Variants of a minibinder against a rhodanese domain-containing protein

The target is a rhodanese domain-containing protein, or one domain of it: MTKVISTESEQIHTMDANQIAHYKRKLQYEIDSWDLTQAIQQKENIVVIDARSAEAYKREHIPGAVNFSYKTINKDSAQSRLNYDTLYVTYCDGIGCNASTKGALKLAELGYKVKELIGGIDWWKRDQYPTNLESLQNIGPNNSCGCD

The starting binder is: GKKEIEKEKEKLRKQMVKITEEIMKEVKGKDADMAFFLQTAADALKKGKSTGESLIENLEAFFGDPFIHPTEEIKKKVKKIIKKAKKLAKLEAQ

In silico complex, binder last:
């Protein structure tokens, strides 16, 4: 509500608190690949969660990530696997995939600290960071993405 | 009385655990996400941490996903669990 009423008839240059809060929240709850690698290198208490299906995880995943499909996240499963002191970073394939957001929302609703990895594993690979690959001769069109 | 209600609740939990474990044996090595979901549900039931309403909600969310493909036999067993969970929820509301 600050500066909703114009102090001049021309409305020249006022802050929009909602817009500022929006961008602050993006900076607070998202992390890019470079910042994530720095945090891991500095041994921060961070765990990367692959929110995709187990099948997608087996094919290829970010090294050190644990698979926790967003479909299986609930109070019981989170309490058995997670702790409240750790920052969790969720990811999925990237743009066009909302498994990471669904997973992050569920974890946040349960009281866990969470950020999303911007661009998922697709952008991670574009930036040439390593992945763990399953070496299988049967990598074919039947492989499913957990975002599906 | 209240003692008989608690006995009926525990009977329902044990029945649901048995059916859940039957499904887990069927999916072992075939669907890791379903196996993990079911193991979590069975553990919560055994520890008395599940309510009938929370179990129904979790089952419907998981099995309602269009990318989850249970066999017809699994669908039948899930329906049995939900029916028992509804009975449990009614007892819990008393």
């Amino acid at each position: 509500m600050t500066k909703v009423i114009s102090t001049e008839s021309e409305q020249i240059h006022t802050m929009d608190a909602n817009q500022i809060a929006h961008y602050k929240r993006k900076l607070q709850y998202e992390i890019d690949s470079w910042d994530l690698t720095q945090a891991i290198q500095q041994k921060e208490n961070i765990v990367v969660i692959d929110a995709r299906s187990a099948e997608a995880y087996k094919r290829e995943h970010i090294p050190g990530a644990v698979n926790f499909s967003y479909k299986t996240i609930n109070k019981d499963s989170a309490q058995s696997r997670l702790n409240y002191d750790t920052l969790y970073v969720t990811y999925c394939d990237g743009i066009g995939c909302n498994a990471s957001t669904k997973g992050a929302l569920k974890l946040a609703e349960l009281g866990y600290k969470v950020k999303e990895l911007i661009g998922g594993i697709d952008w991670w690979k574009r930036d040439q960071y390593p992945t763990n690959l399953e070496s299988l001769q049967n990598i074919g069109p039947n492989n499913s993405c957990g975002c599906d | 009385g209240k003692k008989e209600i608690e006995k009926e609740k525990e009977k329902l939990r044990k029945q649901m655990v048995k059916i859940t474990e039957e499904i887990m044996k069927e999916v072992k090595g075939k669907d890791a996400d379903m196996a993990f979901f079911l193991q979590t549900a069975a553990d919560a039931l055994k520890k008395g941490k599940s309510t009938g309403e929370s179990l129904i909600e979790n089952l419907e969310a998981f099995f309602g996903d269009p990318f989850i493909h249970p066999t017809e036999e699994i669908k039948k067993k899930v329906k049995k669990i939900i029916k028992k969970a509804k009975k449990l929820a009614k007892l819990e509301a008393q």

All structures and binding outcomes here come from computation, and none from experiment.

What happens when the starting binder takes Phe36 to His, Ser50 to Asn and Asn58 to Lys? The candidate is a poorer predicted binder. In the parent, Phe36 rests against target Phe68, Thr72, Ser77 and Arg81, Ser50 grazes target Asp76, and Asn58 lies against target Asn74. The candidate cannot be placed reliably, so lost packing is only a possible cause.

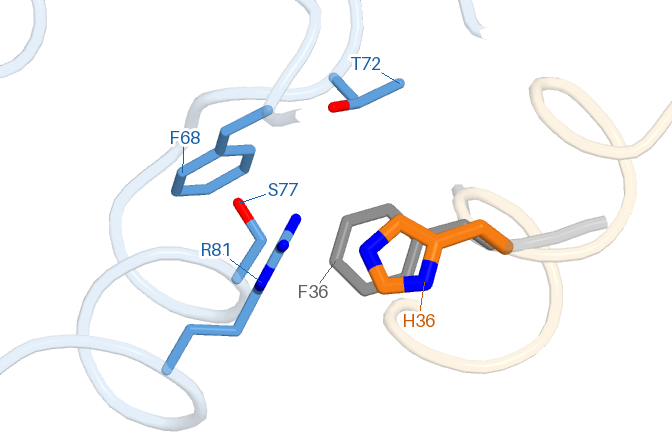
Phe36 to His is overlaid on the parent's pose near target Phe68, Thr72, Ser77 and Arg81, with the old side chain gray, the new orange and the target blue. Dashes in these pictures mark polar contacts in a single prediction; the description keeps to bonds found in a majority of the models.

How does the starting binder fare with Ala44 to Gln and Phe67 to Tyr? The pair is expected to reduce affinity. The parent's Ala44 sits against target Asp76, and its loop residue Phe67 against target Asp148. Both replacements add bulk and polarity, but their contacts are uncertain.

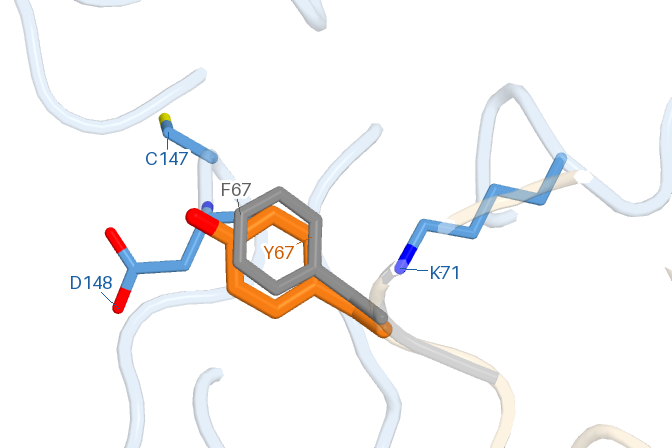
Phe67 to Tyr is overlaid on the parent's pose near target Lys71, Cys147 and Asp148.

What does Ser50 to Thr do alone? It is predicted to impair binding, so the starting design remains the parent. The loop serine only brushes target Asp76. Threonine keeps the hydroxyl and adds a methyl group, but with no dependable pose, the contacts do not explain the result.

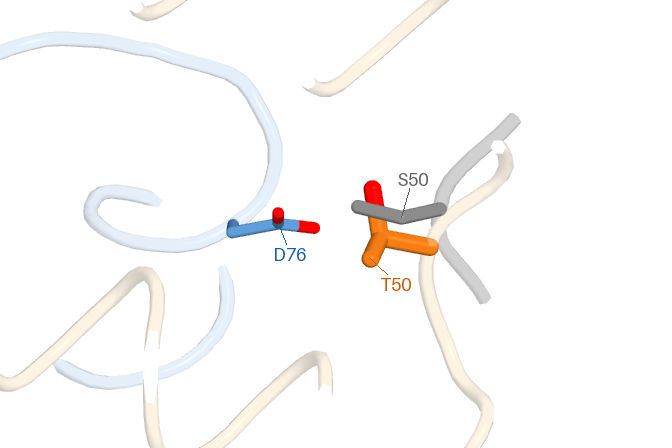
Ser50 to Thr appears beside target Asp76.

What follows from Ser54 to Thr, Ala61 to Asp and Phe67 to Asp? The candidate is a far better predicted binder and becomes the parent. Binder positions 54 and 61, on helix 3, have no steady contact beforehand. Now Thr54 lightly touches target Asp76, and Asp61 forms a salt bridge with target Lys106. Asp67 trades the phenylalanine's packing against target Asp148 for glancing contact with target Tyr70 and Lys71.

Elsewhere, binder Ser50 and Asn58 gain hydrogen bonds to target Asp76, while binder Asp33 stops packing against target Ala54. Added negative charge probably suits the target's lysines, though no mutation can be credited separately.

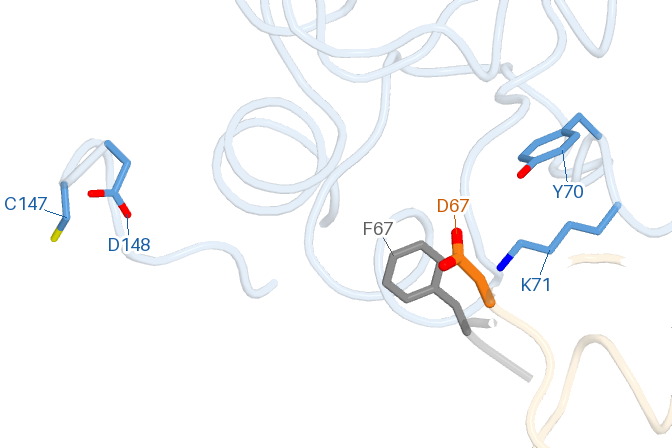
Phe67 to Asp is shown with target Tyr70, Lys71, Cys147 and Asp148.

How does this parent respond to Ser50 to Arg and Asp65 to Trp? Predicted binding is greatly impaired, and no pose is convincing. The parent's Ser50 hydrogen-bonds to target Asp76, while its Asp65 hydrogen-bonds to target Tyr70 and leans on target Lys71. Much larger side chains may be unable to preserve these close polar contacts.

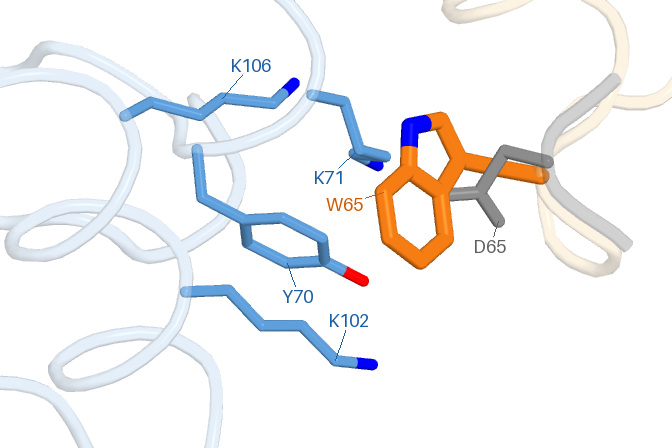
Asp65 to Trp is shown among target Tyr70, Lys71, Lys102 and Lys106.

What about Phe37 to Gln with Ser50 to Asn? These are expected to reduce affinity sharply. The parent's Phe37, on helix 2, only skims target Thr72 and Asn74, whereas its Ser50 hydrogen-bonds to target Asp76. Losing the ring or disturbing that bond could matter, but the candidate's placement is too uncertain to tell.

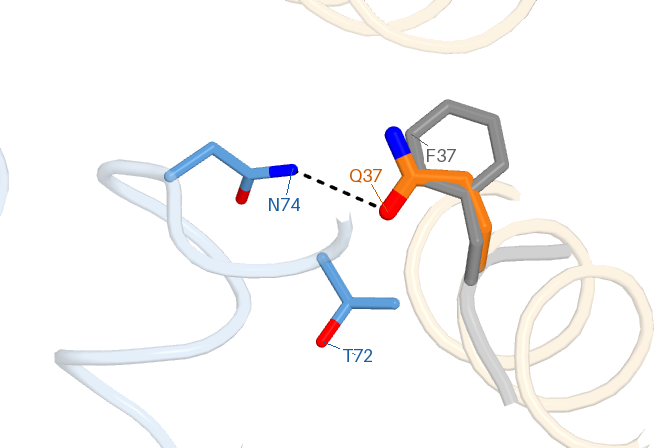
Phe37 to Gln appears near target Thr72 and Asn74.

Where do Ala44 to Arg, Thr54 to Ser and Phe62 to Leu lead? They give a much poorer predicted binder with no trustworthy pose. In the parent, Ala44 and, more lightly, Thr54 touch target Asp76, and Phe62 on helix 3 covers target Lys71 and Thr72. Arginine might crowd its site, or leucine might fill the ring's space poorly.

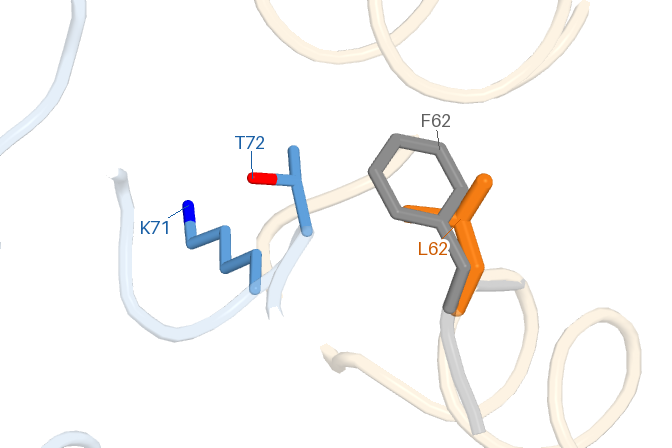
Phe62 to Leu is overlaid on the parent's pose beside target Lys71 and Thr72.

What is the effect of Asp33 to Ala with Phe62 to Gly? The pair is predicted to impair binding severely. The parent's Asp33, on helix 2, meets target Ser53 and hydrogen-bonds to the backbone of target Ala54. Alanine lacks that bonding group, and glycine removes the ring lying on target Lys71 and Thr72. Either loss could explain why the candidate finds no clear position.

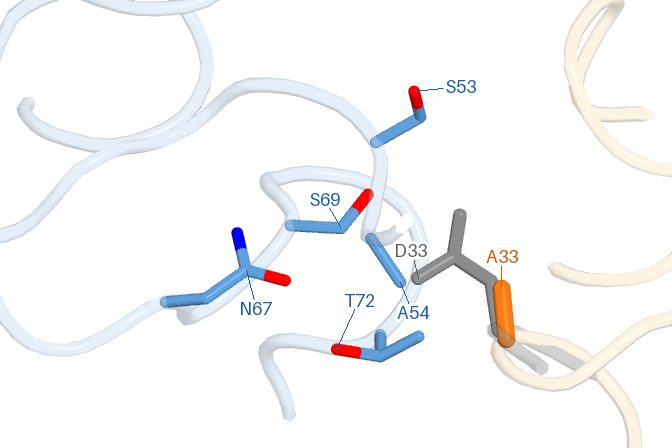
Asp33 to Ala is overlaid on the parent's pose near target Ser53, Ala54, Asn67, Ser69 and Thr72.

How do Ala32 to Leu and Ile68 to Val compare with the parent? They are expected to enhance affinity, and both are carried forward. On helix 2, Ala32 hardly reaches target Ala54, whereas Leu32 nestles against it and target Lys58. The shorter Val68 loosens the loop's contact with target Lys71, and binder Asp65 gains packing against target Tyr70. Leucine's longer nonpolar reach is a plausible source of the gain, but this candidate does not isolate it.

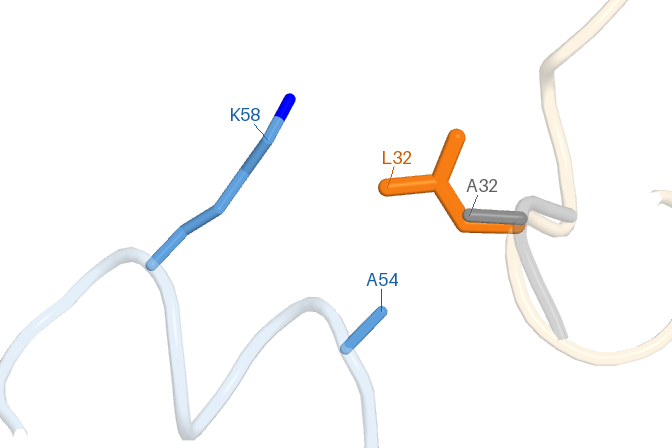
Ala32 to Leu is shown with target Ala54 and Lys58.

What does Phe62 to Gln do to the new parent? It yields a far poorer predicted binder, without a reliable pose. Phenylalanine offers target Lys71 and Thr72 a broad nonpolar face, which a flexible, polar glutamine probably cannot replace. The leucine and glycine candidates also fit a need for the ring.

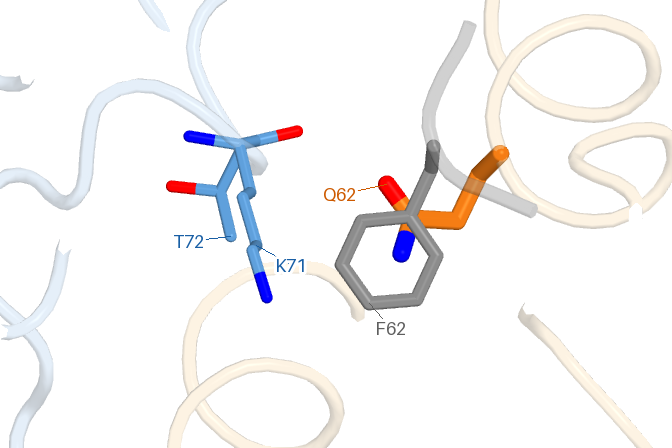
Phe62 to Gln appears beside target Lys71 and Thr72.

What comes of Ala44 to Ile with Val68 to Thr? Together they are predicted to impair binding. Ile44 still rests against target Asp76, and Thr68, like valine, just grazes target Lys71. Binder Asp67 gains a backbone hydrogen bond with target Lys71, but binder Thr40 loses its packing against target Asp76. The bulkier isoleucine may push helix 2 away from that aspartate.

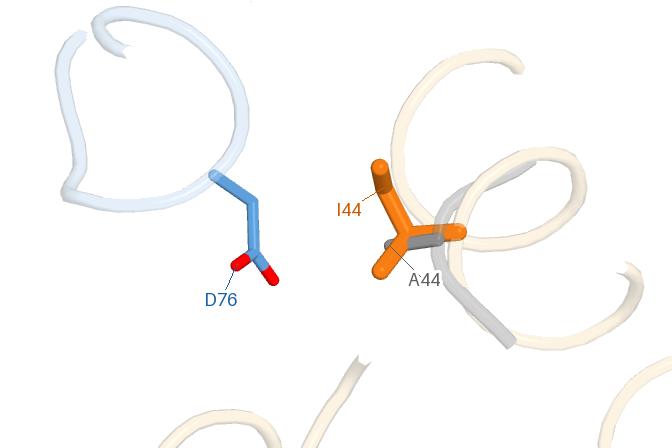
Ala44 to Ile is shown beside target Asp76.

How does the parent take Ala44 to Pro, Ser50 to Lys and Phe62 to Glu? The combination is expected to reduce affinity greatly, and its contacts cannot be assigned. Proline may distort helix 2 where alanine meets target Asp76, lysine removes the hydroxyl bonded to that aspartate, and glutamate replaces the ring on target Lys71 and Thr72.

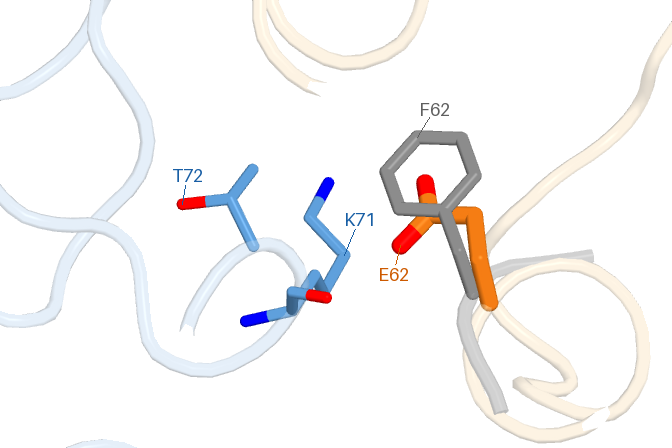
Phe62 to Glu is overlaid on the parent's pose near target Lys71 and Thr72.

What results from Phe37 to Tyr, Ala44 to His and Ser50 to Asn? This is a much poorer predicted binder, with no settled placement. Tyrosine adds a hydroxyl to the ring that skims target Thr72 and Asn74. The other mutations enlarge residues touching target Asp76, so crowding there is one possible cause.

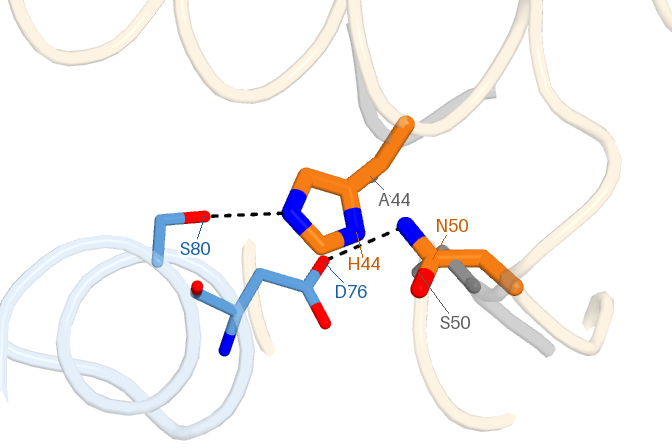
Ala44 to His and Ser50 to Asn appear with target Asp76 and Ser80.

What if the only mutation is Asn58 to Gly? Binding is predicted to be strongly impaired, and the pose becomes uncertain. The parent's Asn58 lies against target Asn74 and hydrogen-bonds to target Asp76. Losing its side chain probably removes these contacts, and glycine may also loosen helix 3.

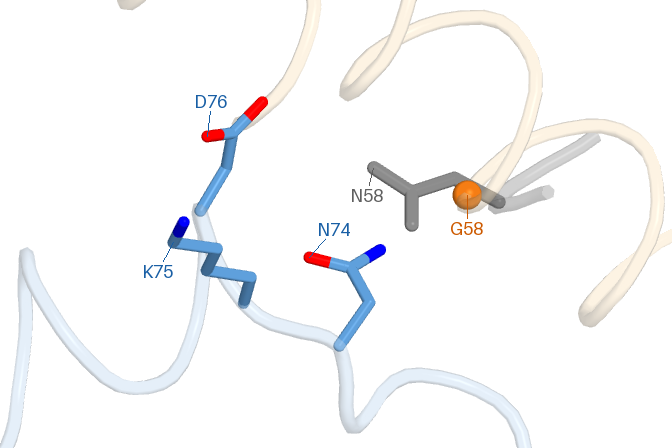
Asn58 to Gly is shown with target Asn74, Lys75 and Asp76.

How does Leu32 to Arg fare? It is expected to reduce affinity substantially. Arg32 keeps leucine's contact with target Ala54 but loses that with target Lys58. Leucine can lie along the hydrocarbon part of a lysine, whereas arginine's positive charge is probably repelled by its tip.

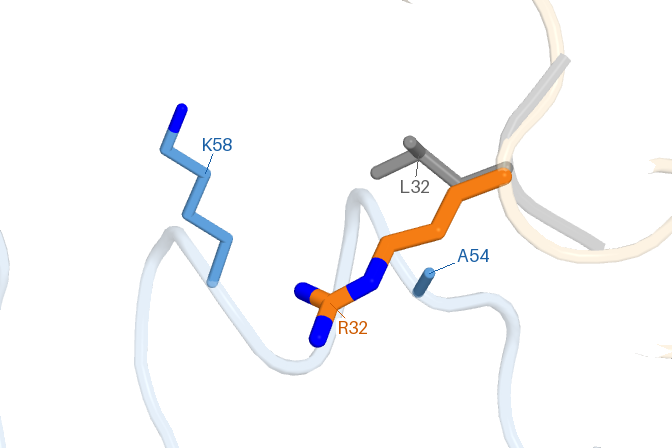
Leu32 to Arg appears near target Ala54 and Lys58.

What does Ser50 to Thr do in the present parent? It is predicted to improve binding and is kept. Both serine and threonine hydrogen-bond to target Asp76, so the contacts do not explain the gain. The same mutation gives a poorer predicted binder in the starting design, where that bond is absent. Perhaps threonine's branching steadies the loop usefully only once the bond is in place.

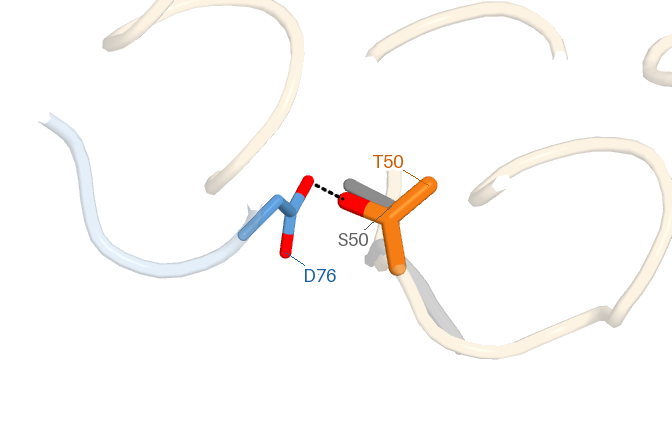
Ser50 to Thr is shown next to target Asp76.

This candidate is the best overall and a far better predicted binder than the start. It carries Ala32 to Leu, Ser50 to Thr, Ser54 to Thr, Ala61 to Asp, Phe67 to Asp and Ile68 to Val.

Its sequence is: GKKEIEKEKEKLRKQMVKITEEIMKEVKGKDLDMAFFLQTAADALKKGKTTGETLIENLEDFFGDPDVHPTEEIKKKVKKIIKKAKKLAKLEAQ

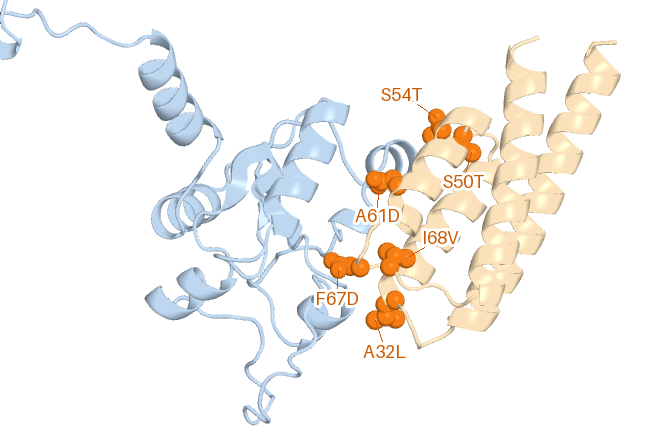
The final complex shows the target in pale blue, the binder in pale orange, and side chains that differ from the start as orange spheres.

The predictions favor a binder with nonpolar side chains on helices 2 and 3: Leu32 against target Ala54 and Lys58, Phe36 against target Phe68, Thr72 and Arg81, and Phe62 against target Lys71 and Thr72. Single mutations support Leu32 and Phe62, while Phe36 is changed only alongside other residues. Around target Asp76, they favor compact binder residues, with Thr40 and Ala44 providing packing and Thr50 and Asn58 providing hydrogen bonds. Nearby, binder Thr54 rests against target Lys75.

The favored design also presents aspartates to the target's lysines and polar groups. Its Asp33 forms a salt bridge with target Lys71 and bonds to the backbone of target Ala54, its Asp61 pairs with target Lys106, and its Asp65 and Asp67 hydrogen-bond to target Tyr70.

The predictions argue against arginine at binder position 32, losing the ring at 62 and removing the side chain at 58. Larger residues at 44, and residues larger than threonine at 50, also look unfavorable, though that evidence comes only from combined mutations. Even the choice between serine and threonine at 50 depends on the rest of the binder.